The target is the IIA component of a glucose-subfamily phosphotransferase system (PTS) from Halobacteroidaceae. Its site combines a nonpolar patch, formed by strands, short helices and loops, with polar and charged residues nearby.

Target sequence: MFNLFGNSTKEITLKAPLTGEVVDLSEVPDDVFANKVVGDGLAIKPAKGKLVAPVAGTVKQVFPTKHAVGIETPEGVELLMHIGINTVELNGEGFERLIDEGAKVKPGDELIKFDIDYISENATAVVTPILITNMDDIEDIELANVTDITAGQDEILTVTI

Starting minibinder, 63 residues: EKERYLKIIEEIKEKKEEAEKKGEEDYDKEYLKKLIKEIKEKHGVNLQFLIIVFYKLFGKLYV

The binder meets this site mainly through its third helix, which lies against target residues including Phe33, Phe63, Leu80 and His82, while its first helix touches target Val32 and Val37. All structures and outcomes here are computed predictions, and none rests on a measurement. Each variant is made from the running best, initially the starting design, and is compared with it.

What does p.Lys56Asn do in the third helix? It is expected to hurt. Binder Lys56 forms a salt bridge with target Glu78, whereas the asparagine variant cannot be placed reliably on the target. Asparagine lacks both the charge and the long hydrocarbon stem of lysine, and this variant alone cannot tell which loss matters.

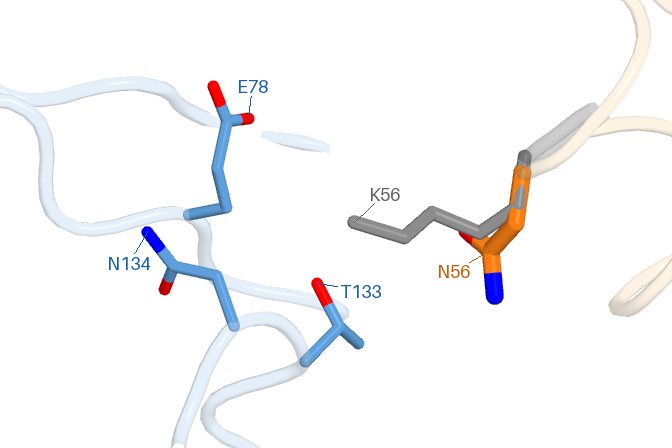
The edit p.Lys56Asn near target Glu78, Thr133 and Asn134, with the old side chain in gray, the new one in orange and target residues in blue. Throughout, dashed lines are the polar contacts of just the one model drawn; the text follows the consensus of the predictions, so the two can differ.

How does p.Gln48Lys fare, earlier in the same helix? This edit is also expected to hurt. Binder Gln48 hydrogen-bonds to target Asp30 and the backbone of Asn86 while resting against Phe33 and His82. With lysine, no dependable binding arrangement emerges. A positive charge might seem to suit Asp30, but it probably cannot replace an amide that both donates and accepts hydrogen bonds.

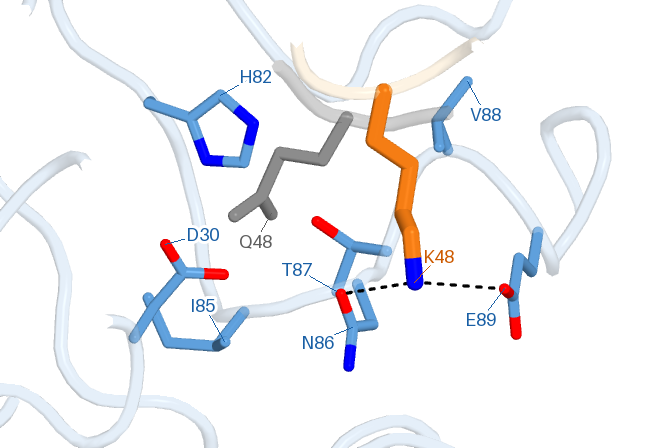
The edit p.Gln48Lys with target Asp30, His82 and Asn86.

What comes of p.Asp28Ser, in a binder loop? It is expected to help, and it joins the running best. Neither residue keeps a steady contact with the target, and elsewhere binder Lys56 loses its salt bridge to target Glu78. The contacts do not explain the gain.

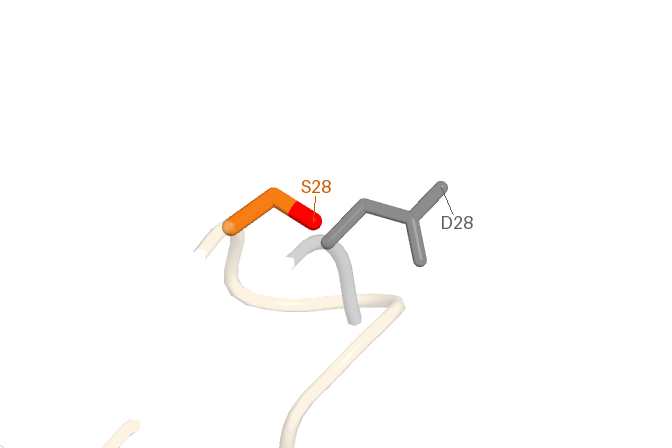
The edit p.Asp28Ser, with no target residue near enough to draw.

What happens with p.Ile52Met, in the middle of the third helix? The change is expected to hurt. Binder Ile52 sits against target Phe33, Val38, Leu80 and His82. Methionine keeps these and also reaches Val32 and Phe63. Binder Gln48 gains packing against target Asn86, but binder Lys2 loses its hydrogen bond to the target Asn35 backbone. Compact, branched isoleucine may fit better than a flexible chain, even one that touches more.

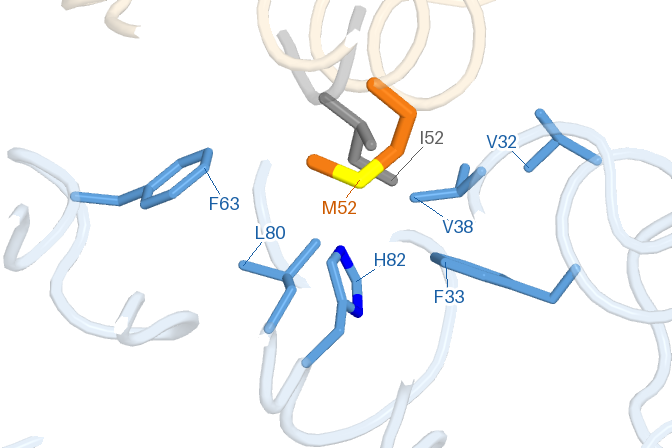
The edit p.Ile52Met among target Val32, Phe33, Val38, Phe63, Leu80 and His82.

How does the design respond to p.Gln48Tyr? Tyrosine is expected to hurt badly. Where glutamine bonds to target Asp30 and Asn86, the variant yields no trustworthy complex. The ring is probably too bulky to reproduce that polar geometry, so Gln48 stays.

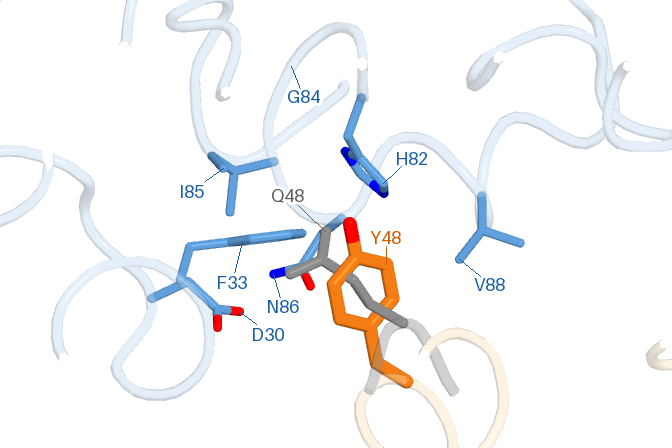
The edit p.Gln48Tyr with target Asp30, Phe33, His82 and Asn86.

What about p.Leu47Pro, at the start of the third helix? It is expected to hurt. Leucine lies against target Val88, while proline only grazes Val88 and Glu89. Binder Gln48 and Ile51 pick up target Ile85 and Val88 respectively, and binder Lys2 loses its bond to target Asn35. Proline's shorter reach or constrained backbone may shift how the helix sits.

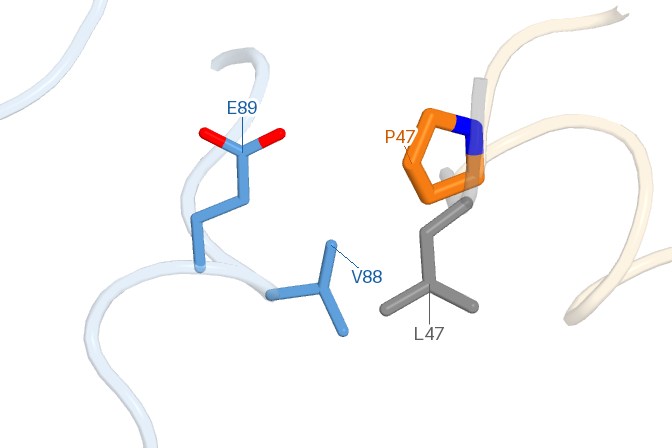
The edit p.Leu47Pro beside target Val88 and Glu89.

What follows when p.Tyr55Met and p.Lys56Tyr come together? The pair is expected to hurt severely. In the running best, Tyr55 covers target Lys60, Gln61, Phe63 and Gly70, and Lys56 leans on target Thr133 and hydrogen-bonds to its backbone. The variant has no reliable placement. Losing a ring at 55 or crowding one in at 56 could be responsible, but the effects cannot be separated.

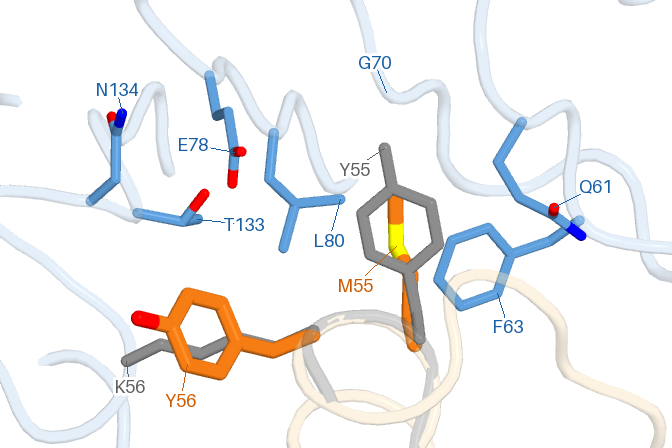
The edits p.Tyr55Met and p.Lys56Tyr with target Gln61, Phe63, Glu78 and Thr133.

What does p.Lys60Leu do in the binder's tail loop? Leucine here is expected to hurt. The lysine just brushes target Gln61, and leucine finds no lasting partner, although binder Lys56 regains its salt bridge with target Glu78. One possible cost is a greasy side chain left facing water.

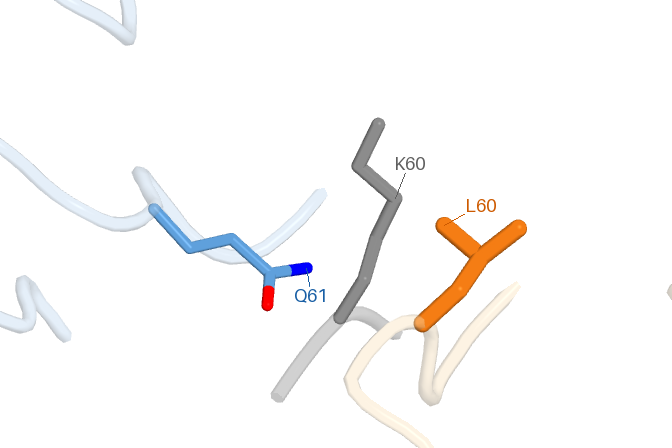
The binder edit p.Lys60Leu near target Gln61.

How do p.Leu47Ile and p.Tyr55Trp fare as a pair? They are expected to make little difference, and neither is kept. Binder position 47 trades target Val88 for Glu89. Tryptophan at 55 retains target Gln61, Phe63 and Gly70 and exchanges Lys60 for Leu80. Elsewhere, binder Lys2 gains target Val37 and binder Lys56 bridges to target Glu78. Another aromatic ring seems acceptable at 55, though the edits could offset each other.

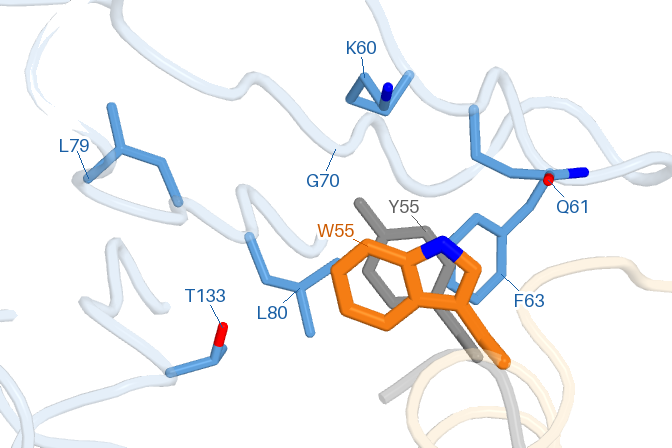
The edit p.Tyr55Trp with target Lys60, Gln61, Phe63, Gly70 and Leu80.

What is the effect of p.Ile52Phe? It is expected to hurt a great deal. Isoleucine nestles among target Phe33, Val38, Leu80 and His82, but with phenylalanine the binder finds no convincing position. Taken with the methionine result, this suggests a hollow that is selective about size and shape.

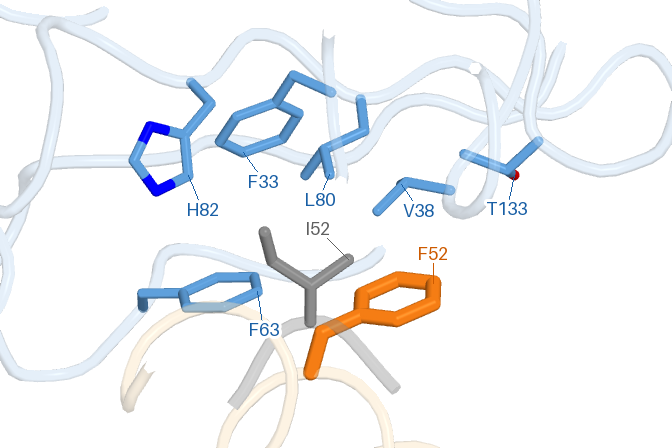
The edit p.Ile52Phe among target Phe33, Val38, Leu80 and His82.

Where does p.Tyr5Ser, in the first helix, leave the design? It is expected to be about neutral, and the running best stands. Tyrosine touches target Asp31, Val32 and Val37. Serine keeps only Val37, while binder Ile51 gains target Val88. The ring's contacts appear dispensable, or easily compensated.

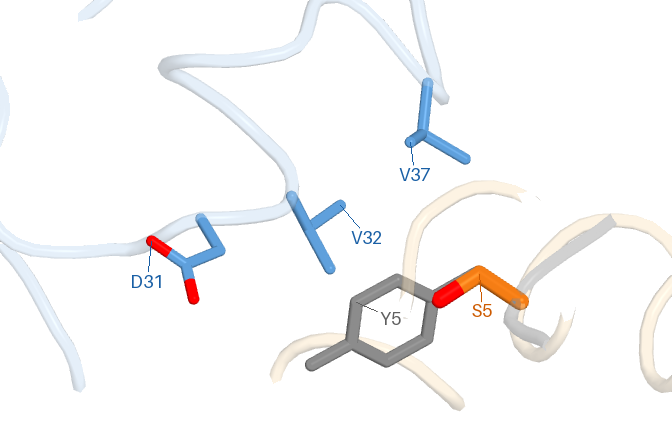
The edit p.Tyr5Ser beside target Asp31, Val32 and Val37.

What does p.Gln48Glu change? It is expected to hurt. Glutamine's hydrogen bonds to target Asp30 and Asn86 give way to an uncertain binding arrangement. Glutamate has nearly the same shape, but it lacks the amide's hydrogen-bond donor and would bring a negative charge near Asp30, which plausibly explains the loss.

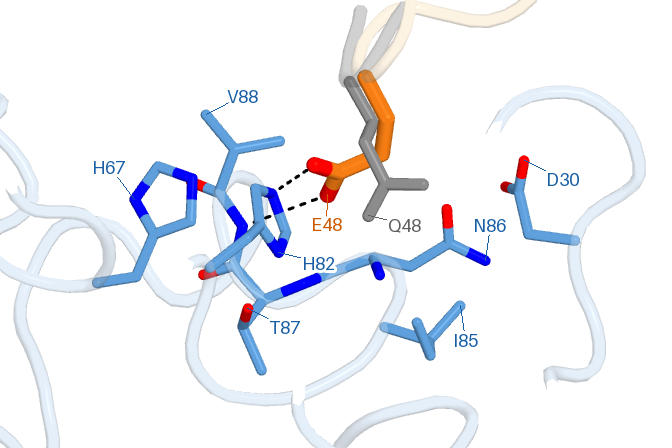
The edit p.Gln48Glu with target Asp30, His67, His82 and Asn86.

How does the tail loop take p.Gly59Glu? The edit is expected to hurt. Glycine skims target Lys60 and Gln61, whereas glutamate skims only Gln61 and forms no salt bridge with that lysine. Binder Lys2 gains target Val37, and binder Lys56 gains polar links to target Glu78 and Thr133. These contacts leave the setback unexplained, though the loop may need glycine's backbone freedom.

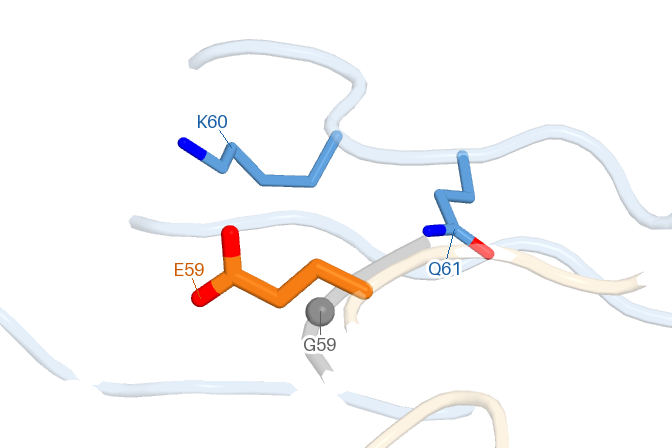
The edit p.Gly59Glu near target Lys60 and Gln61.

What comes of p.Lys56Ile? It is expected to help greatly, and it is carried forward. Isoleucine gives up lysine's hydrogen bond to the target Thr133 backbone, but still lies against Thr133 and adds Val38. Binder Ile51 also gains target Val88. This spot apparently prefers a branched, nonpolar side chain, so asparagine's trouble may have been its polarity and poor packing more than the missing charge.

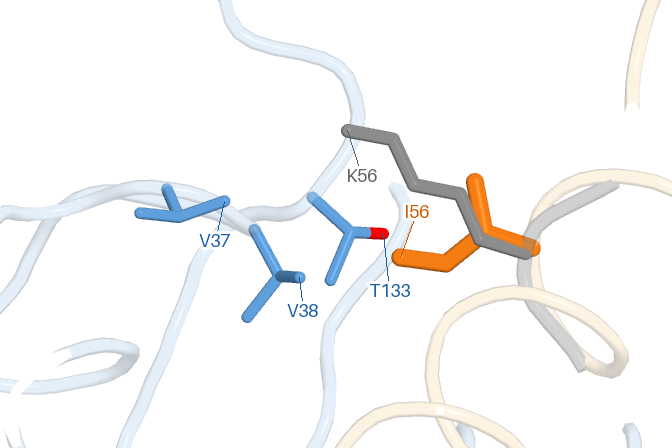
The edit p.Lys56Ile with target Val37, Val38 and Thr133.

What happens with p.Ile51Trp, also in the third helix? Tryptophan is expected to help, and it enters the running best. Isoleucine touches target Phe63 and Val88. Tryptophan holds on to both and extends across Pro64, Thr65 and His67, while binder Val63 gains target Pro64. The broad ring probably covers a stretch of target loop that isoleucine cannot reach.

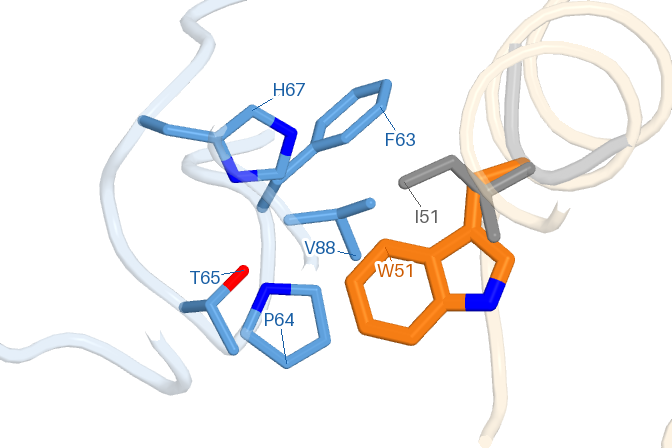
The edit p.Ile51Trp with target Phe63, Pro64, Thr65, His67 and Val88.

What do p.Lys2Tyr and p.Trp51Tyr do in combination? They are expected to hurt heavily, so both are dropped. Beforehand, binder Lys2 touches target Asn35 and hydrogen-bonds to its backbone, and binder Trp51 spans the patch around target Phe63. Afterwards, the binder cannot be positioned with confidence. Tyrosine may cover that patch less well, but the change at position 2 could equally be responsible.

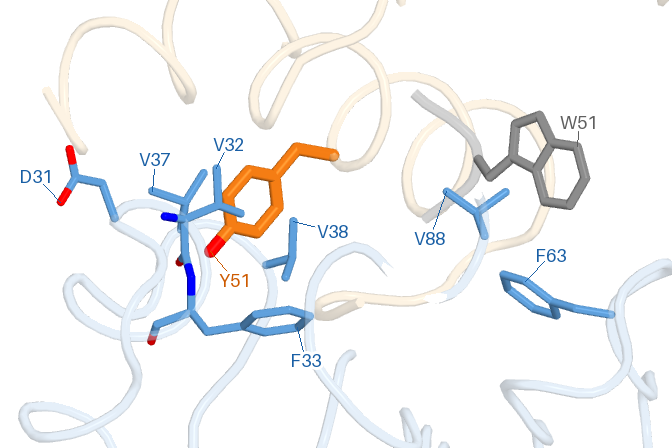
The edit p.Trp51Tyr, with the variant laid onto the earlier design's pose and target residues including Phe33, Phe63 and Val88 drawn.

How about p.Leu32Gln in the second helix with p.Tyr62Asn in the tail? Together they are expected to help, and both are kept. Neither position has a lasting target contact before or after, and binder Val63 loses its touch on target Pro64, so the interface offers no explanation. More polar side chains may suit these positions, but neither edit can be credited alone.

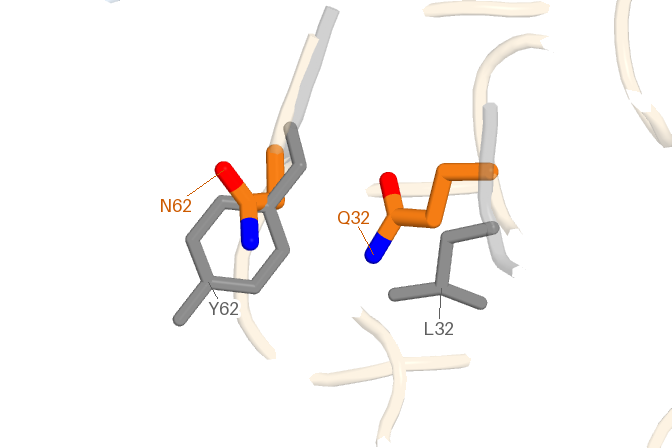
The edits p.Leu32Gln and p.Tyr62Asn, with no target residue close enough to show.

What does p.Tyr55Phe do? It is expected to leave things much the same, and tyrosine stays. Both rings rest on target Lys60, Gln61, Phe63 and Leu80, and phenylalanine adds Gly70. The ring thus seems to matter more than its hydroxyl group.

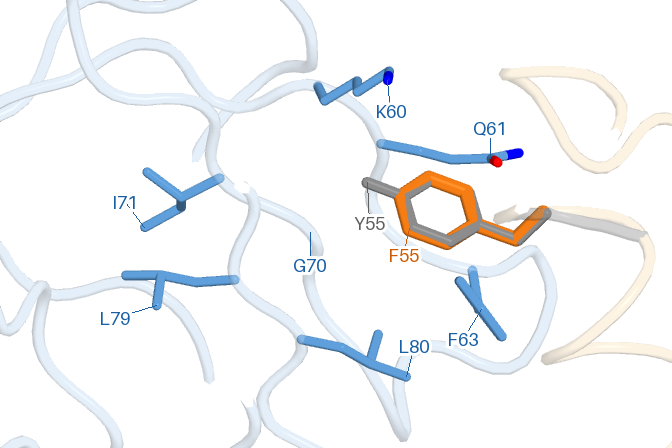
The edit p.Tyr55Phe with target Lys60, Gln61, Phe63, Gly70 and Leu80.

Which design is best overall? It carries p.Asp28Ser, p.Leu32Gln, p.Ile51Trp, p.Lys56Ile and p.Tyr62Asn. Together these edits are expected to help greatly relative to the start, and the interface is predicted with confidence.

Final sequence: EKERYLKIIEEIKEKKEEAEKKGEEDYSKEYQKKLIKEIKEKHGVNLQFLWIVFYILFGKLNV

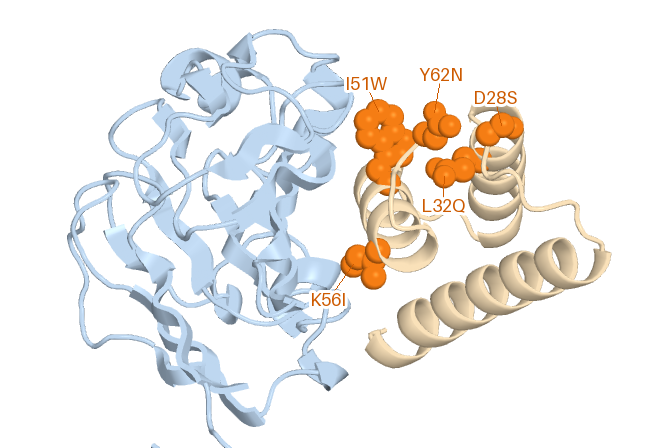
The whole final complex, with the target in pale blue, the binder in pale orange and side chains that differ from the start as orange spheres.

What does this target want from a binder? The predictions favor a helix with a precise polar anchor beside a nonpolar face. The anchor is glutamine at binder position 48, bonded to target Asp30 and the Asn86 backbone. The face has isoleucine at 52 among target Phe33, Val38, Leu80 and His82, and isoleucine at 56 against target Val38 and Thr133. Tryptophan at 51 and an aromatic ring at 55 both lie on target Phe63, with leucine at 47 on target Val88. Binder Tyr5 appears less important, and neutral polar residues are favored at 28 and, as a pair, at 32 and 62.

The predictions argue against charge or a bulky ring at binder position 48, methionine or phenylalanine at 52, asparagine at 56, proline at 47, glutamate at 59 and leucine at 60. Throughout, they favor a side chain that fits its spot over one that merely adds contacts.